Engineer: What surface does the binder cover?

Analyst: Mainly exposed strands and neighboring loops of a Streptomyces protein from the nuclear transport factor 2 family. All structures and binding effects here are computed, not measured.

Engineer: The target is: MVSTPQQTWQVGAEPDDELVKARIACLDVIATFFRLIDTSQAAKALELFTDDAELIVGGMVASGDHLRRTLLDKESDGIKRVYLPGESSFWLVTPNVALADTPLQVFRFHPGQGTDTSAFTITHIRDRFVRNEQRVWRVSRRVVTVLADGV

The starting minibinder is: EDKFSLEEMLEILVDFLLENPPPDARGRILSPQEMIDHMAEYVDSDEPPKSKRKRRKKKKYRRLVAAARKNYEKFAEFVDSQ

Backbone model:
């Protein structure tokens, strides 16, 4: 592959191979995370994070055991959740560091409360990814921003 | 003093981009120049910081942009090695 001088970014232009590989891998990590959460496999979803990863929600930071408990507690709190992620934006910033921004709708159901008790939240999930020596991408930082709560 | 290691410059720029991603469409490589310029645009905006913490961050970013521009070739080589 011969790189041409970079012009203004253009939608529809064929991307560089390294961008394609990184994007596919990182977007697969995001998609796999939600599939694991949806199937009550939060412990396995944790494997998609680096050991030192930080989850940031509303200025609160969770890492290590706190991150583990944050993911696992949602499996046993009696709330049924459905996650609907939108298309991610993706940026490769070094060969081994990437960023993504993923819009997300989360619907919550409280079983046993009335006939229809769903609520929803609209968030953006912003992920920092790092690639290890085996060329495996994992989340090293996730920032969750709540944009709206609705009925 | 305005001394940042290359590693610190990159870490701060990446954390900034994580919280302030570029508004353009998805799926591209960000050059070291684009990263610096995006932070500079944020710093140069007329919006006043909402808190003392954000004011300190904006001042830190301003110093970082200046340092990265002054040492651009070394910084860009470092980024490519990461």
């Amino acid at each position: 592959m011969v790189s041409t001088p970079q012009q203004t970014w253009q939608v529809g232009a064929e991307p560089d191979d390294e961008l394609v590989k990184a994007r596919i891998a990182c977007l697969d990590v995001i998609a796999t995370f939600f599939r694991l959460i949806d199937t009550s496999q939060a412990a396995k979803a944790l494997e998609l994070f680096t050991d030192d990863a930080e989850l940031i929600v509303g200025g609160m930071v969770a890492s290590g055991d706190h991150l583990r408990r944050t993911l696992l507690d949602k499996e046993s709190d009696g709330i049924k959740r459905v996650y609907l992620p939108g298309e991610s934006s993706f940026w490769l910033v070094t060969p081994n560091v990437a960023l993504a921004d993923t819009p997300l709708q989360v619907f919550r159901f409280h079983p046993g409360q009335g006939t229809d008790t769903s609520a929803f939240t609209i968030t953006h999930i912003r992920d920092r990814f790092v690639r290890n020596e085996q060329r495996v991408w994992r989340v090293s930082r996730r920032v969750v921003t709540v944009l709206a709560d609705g009925v | 003093e305005d001394k940042f290691s290359l590693e610190e410059m990159l870490e701060i720029l990446v954390d900034f981009l994580l919280e302030n991603p570029p508004p353009d469409a998805r799926g591209r490589i960000l050059s070291p120049q684009e990263m610096i310029d995006h932070m500079a645009e944020y710093v140069d905006s007329d919006e006043p910081p909402k808190s003392k913490r954000k004011r300190r961050k904006k001042k830190k970013y301003r110093r970082l942009v200046a340092a990265a521009r002054k040492n651009y070739e070394k910084f860009a080589e470092f980024v490519d090695s990461q």

Does Leu18Arg with Arg26Met raise binding?

Analyst: It doesn't; predicted binding falls sharply. The binder's first-helix Leu18 lies against the target's Leu99, Arg126, Asp127, Arg128, Arg141 and Val143, and its loop Arg26 against Ser89. The variant has no reliable placement, perhaps because the target's arginines repel Arg18.

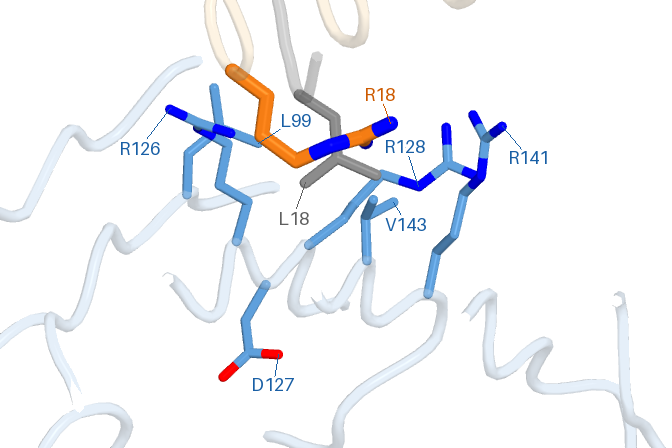
Leu18Arg near the target's Leu99, Arg126 and Arg128, with old side chains gray, new ones orange and target residues blue. The close-ups each come from a single predicted structure, whose polar contacts are dashed; only those that persist from model to model count as bonds in the text.

Engineer: Which way do Leu17Lys and Pro22Ile shift affinity?

Analyst: Downward, in the prediction. Lys17 rests on the target's Leu99, which Leu17 only grazed, and Ile22 keeps the proline's contact with Trp91. But the binder's Pro21 leaves Trp91 and Arg126, suggesting that Pro22 helps shape the loop.

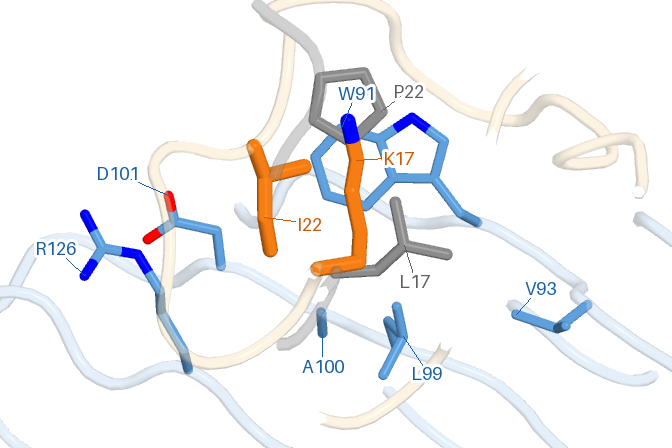
Pro22Ile and Leu17Lys near the target's Trp91 and Leu99.

Engineer: Can Pro22Asp with Met35Val be regarded as beneficial?

Analyst: No, the pair is computed to be very detrimental, leaving no trustworthy complex. Aspartate probably suits the target's Trp91 ring poorly, and valine in the second helix may fall short of Val93, which Met35 reaches.

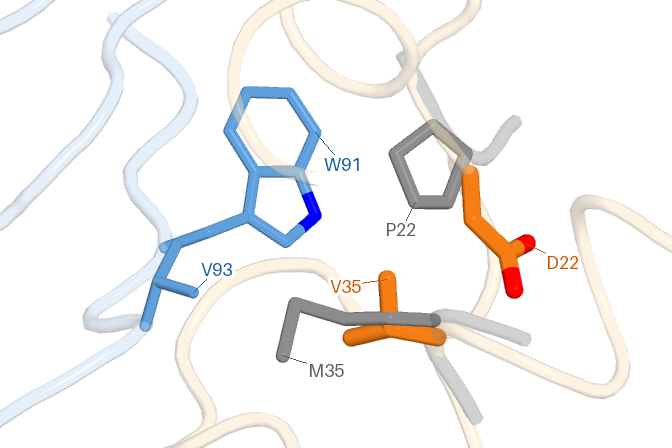
Pro22Asp and Met35Val beside the target's Trp91 and Val93.

Engineer: Might the Ile29Met, Gln82Asn variant bind more poorly?

Analyst: No; predicted binding is similar. In the loop, methionine covers the target's Asp16, Leu19 and Leu92 as isoleucine did. At the binder's tip, Asn82 hydrogen-bonds to Thr94 and Asn96, which Gln82 already engaged. Neither is kept.

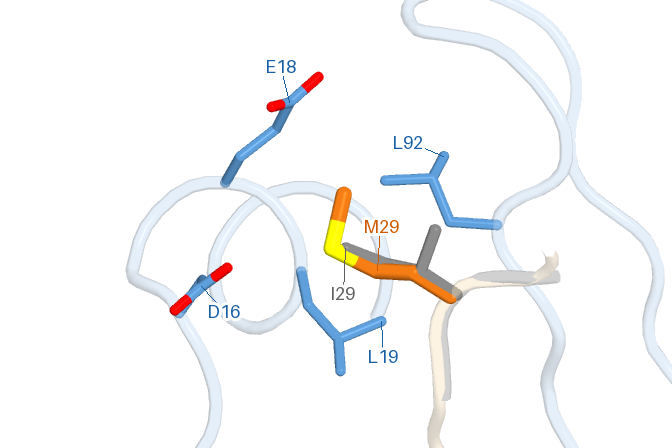
Ile29Met among the target's Asp16, Leu19 and Leu92.

Engineer: With Val14Ile and Pro23Thr, should we expect improvement?

Analyst: Yes, improvement is expected, and both carry forward. Ile14 keeps valine's contacts with the target's Val97 and Arg128 and adds Val93, plausibly filling a hydrophobic gap. Binder position 23 makes no lasting contact either way, though it could affect loop shape.

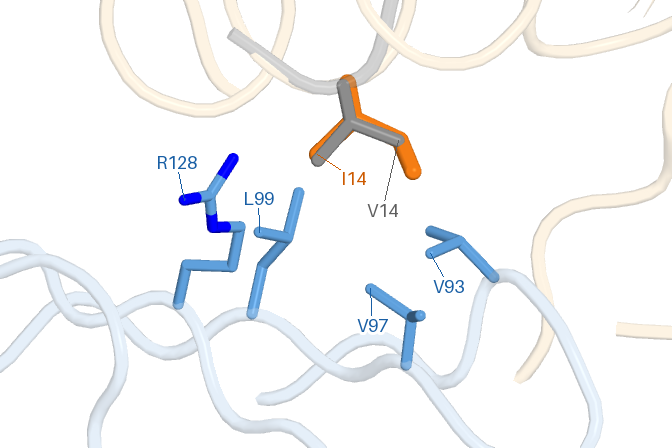
Val14Ile beside the target's Val93, Val97 and Arg128.

Engineer: Is the Gly27Asn, Arg28Gly variant worse than the best design so far?

Analyst: No, they're predicted to be comparable, so neither is adopted. Gly27 only brushed the target's Phe90, whereas Asn27 hydrogen-bonds to Arg23. Gly28 pairs its backbone with Phe90 and Leu92 but gives up arginine's contact with Trp9. Gain and loss may cancel.

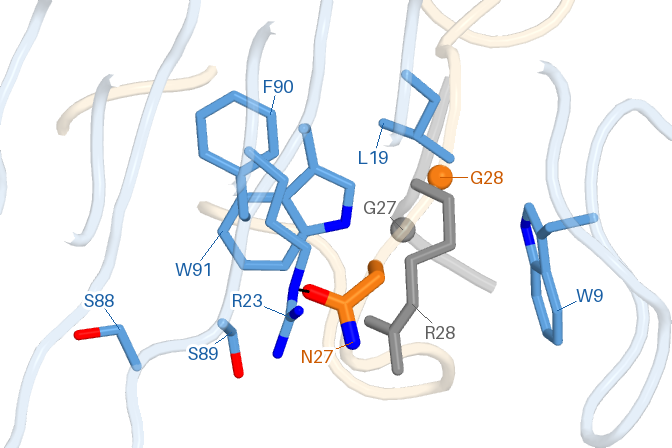
Arg28Gly and Gly27Asn near the target's Trp9, Arg23 and Phe90.

Engineer: Does Leu10Phe with Leu18Arg raise binding?

Analyst: It doesn't; modelled binding drops steeply. On the first helix, Phe10 adds the target's Val97 to leucine's Thr94 contact, but Arg18 retains only Leu99 and Arg126. The binder shifts, and its Asp15 loses salt bridges to Arg128 and Arg141, consistent with misplaced positive charge.

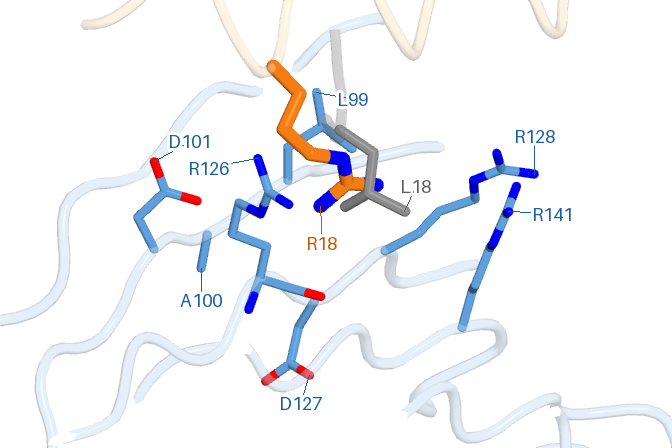
Leu18Arg near the target's Leu99, Arg126, Arg128 and Arg141.

Engineer: Where do Ile14Trp and Ile29Asn send affinity?

Analyst: Far downward, by the prediction. Trp14 keeps the target's Val93 and Val97 but loses Arg128, and the binder's Leu10 leaves Thr94, suggesting excess bulk. Polar Asn29 gains a hydrogen bond to Asp16 but abandons hydrophobic Leu92.

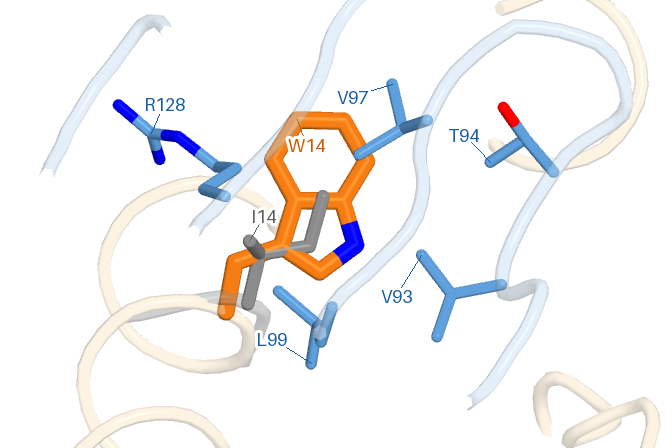
Ile14Trp beside the target's Val93, Val97 and Arg128.

Engineer: Are Leu10His and Arg28Trp beneficial together?

Analyst: No, they're predicted to be strongly detrimental. His10 scarcely reaches the target's Thr94, where leucine rested. Trp28 trades Trp9 for Pro15, Leu19 and Arg23, while the binder's Leu30 loses Val93. The large ring may unsettle the loop.

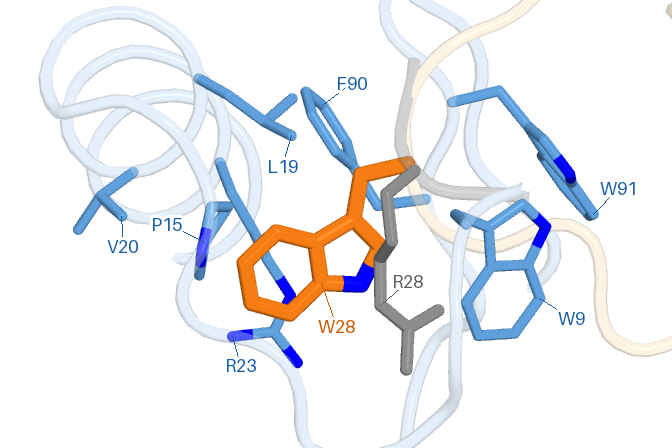
Arg28Trp among the target's Trp9, Pro15, Leu19 and Arg23.

Engineer: Might Pro21Asn with Met35Phe bind more poorly?

Analyst: Yes, much poorer binding is expected. Asn21 keeps the target's Trp91 and hydrogen-bonds to Asp101, but loses Arg126. Phe35 still meets Val93, while the binder's Leu30 no longer does. Lost rigidity or crowding could be responsible.

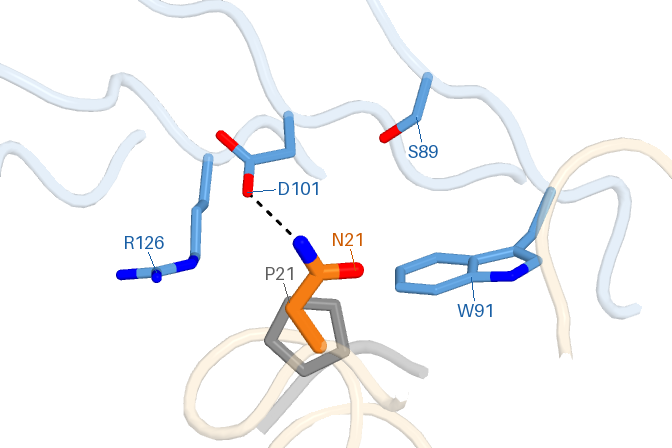
Pro21Asn near the target's Trp91, Asp101 and Arg126.

Engineer: Should Leu10Tyr and Leu17Phe improve the binder?

Analyst: No, expect a large decline, with no dependable docking. The leucines touched the target's Thr94 and, faintly, Leu99. Aromatic rings may not fit along this helix face, but there are no new contacts to test that idea.

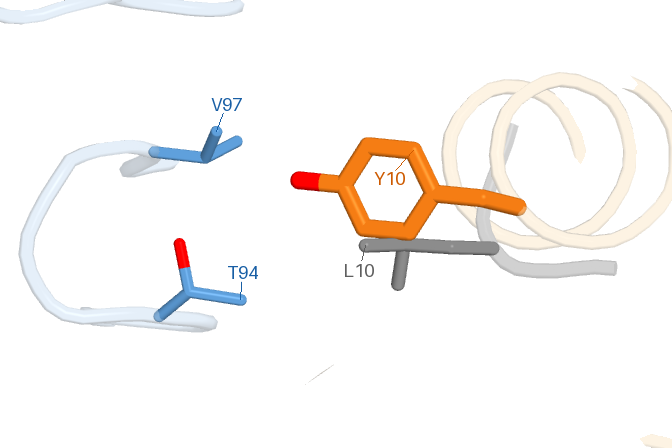
Leu10Tyr near the target's Thr94 and Val97.

Engineer: Is Leu18Arg with Pro22Leu worse than the best design so far?

Analyst: Yes, far worse in the prediction, and its position is unresolved. It replaces both the leucine amid the target's arginines and a proline on Trp91. Leu18Arg has fared badly with different partners, which implicates it without isolating it.

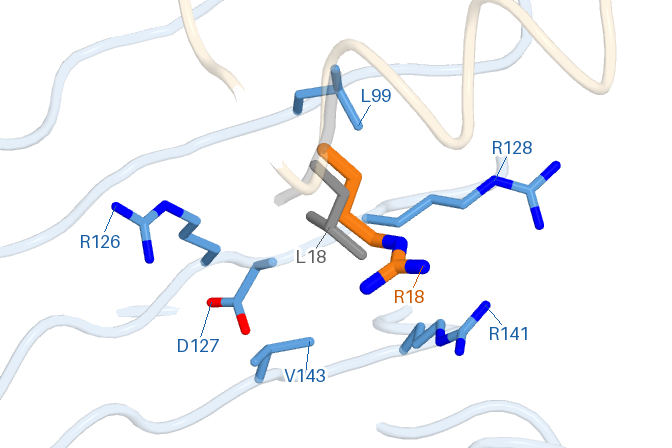
Leu18Arg by the target's Arg126, Arg128 and Arg141.

Engineer: Do Gly27Asn and Asp80Ala raise binding?

Analyst: They are predicted to, and both are kept. Unlike glycine, Asn27 hydrogen-bonds to the target's Arg23 and the Phe90 backbone, this time with the binder's Arg28 retained. Its Arg26 also gains hydrogen bonds to Ser88 and Ser89. Third-helix position 80 only skims Pro95 before and after, so asparagine is the likelier contributor.

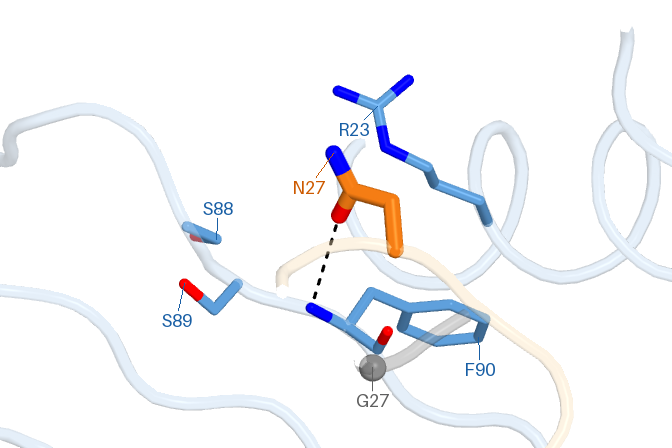
Gly27Asn near the target's Arg23 and Phe90, with the old binder laid onto the new pose.

Engineer: Which direction does affinity take with Leu10Asp and Arg28Leu?

Analyst: Sharply downward, as modelled. Short, charged Asp10 nearly loses the target's Thr94. Leu28 swaps Trp9 for Leu19, and both it and the binder's Asn27 lose their bonds to Phe90, suggesting a loosened strand pairing.

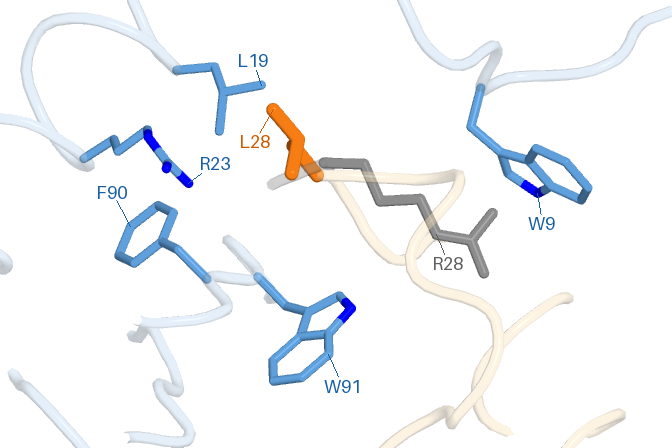
Arg28Leu near the target's Trp9, Leu19 and Phe90.

Engineer: Can Leu18Met with Ala80Met be considered beneficial?

Analyst: No, the pair is predicted to be inconsequential and isn't kept. Met18 preserves leucine's contacts except the target's Val143, so another uncharged, greasy side chain seems tolerated. Met80 settles against Pro95 without evident reward.

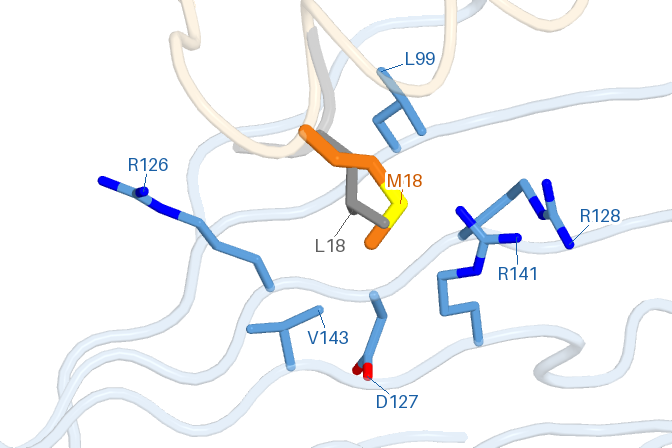
Leu18Met among the target's Leu99, Arg126, Arg128 and Val143.

Engineer: Might Asp24Asn with Ala80Leu bind more poorly?

Analyst: No; computed binding is similar, and neither is retained. Old and new side chains alike only graze the target, binder position 24 at Trp9 and position 80 at Pro95, so little seems at stake.

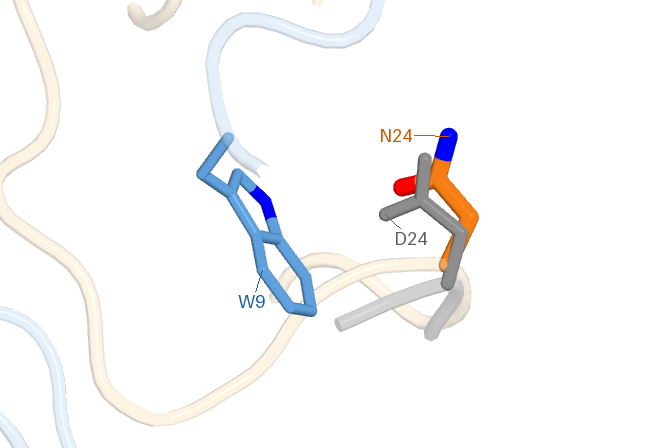
Asp24Asn beside the target's Trp9.

Engineer: If we introduce Arg26Pro and Pro48Lys, should the binder improve?

Analyst: Yes, improvement is expected, and both stay. Arg26 had a salt bridge to the target's Glu87 and hydrogen bonds to Ser88 and Ser89, but sat near like-charged Arg23. Pro26 instead lies against Ser89 and Trp91, possibly relieving repulsion and stiffening the loop. Binder position 48 has no stable contact either way, so its share is unknown.

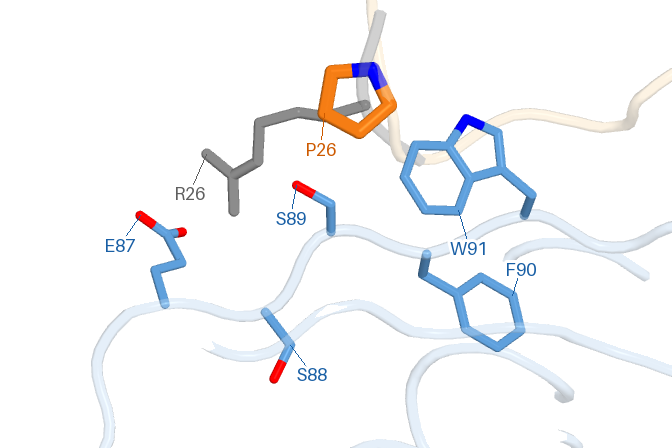
Arg26Pro near the target's Glu87, Ser89 and Trp91.

Engineer: Which design is best overall?

Analyst: The one carrying Val14Ile, Pro23Thr, Arg26Pro, Gly27Asn, Pro48Lys and Asp80Ala. It has a confidently modelled interface and far better predicted binding than the start.

Its sequence is: EDKFSLEEMLEILIDFLLENPPTDAPNRILSPQEMIDHMAEYVDSDEKPKSKRKRRKKKKYRRLVAAARKNYEKFAEFVASQ

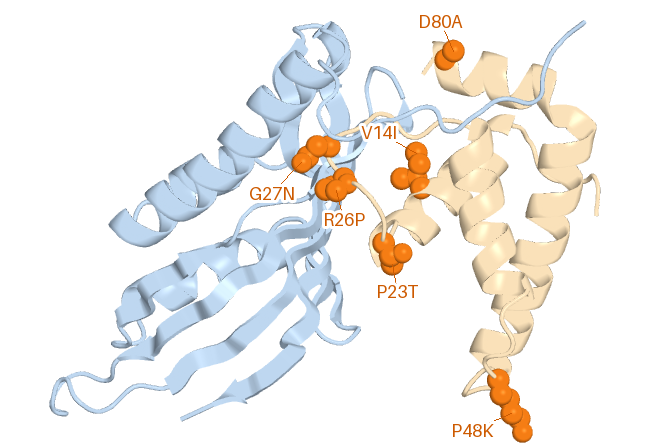
The final complex, with the target pale blue, the binder pale orange and changed side chains as orange spheres.

Engineer: What does this target want from a binder?

Analyst: The predictions favor a first helix with medium-sized hydrophobic side chains: Leu10 on the target's Thr94, Ile14 on Val93 and Val97, and leucine or methionine at 18 between Leu99 and the arginines. The binder's acidic Asp15 complements Arg128 and Arg141.

In the loop, they favor prolines at 21, 22 and 26 against the target's Trp91, Asn27 bonding to Arg23 and Phe90, Arg28 on Trp9, and isoleucine or methionine at 29 over Leu19 and Leu92. The backbone from 27 to 30 pairs with the target's Phe90 and Leu92, while the binder's Met35 covers Val93.

They disfavor arginine at binder position 18, aromatics at 10, 14 or 35, aspartate at 10, large hydrophobics at 28, and replacing Pro21 or Pro22. Because every round pairs substitutions, these single-position preferences remain inferences.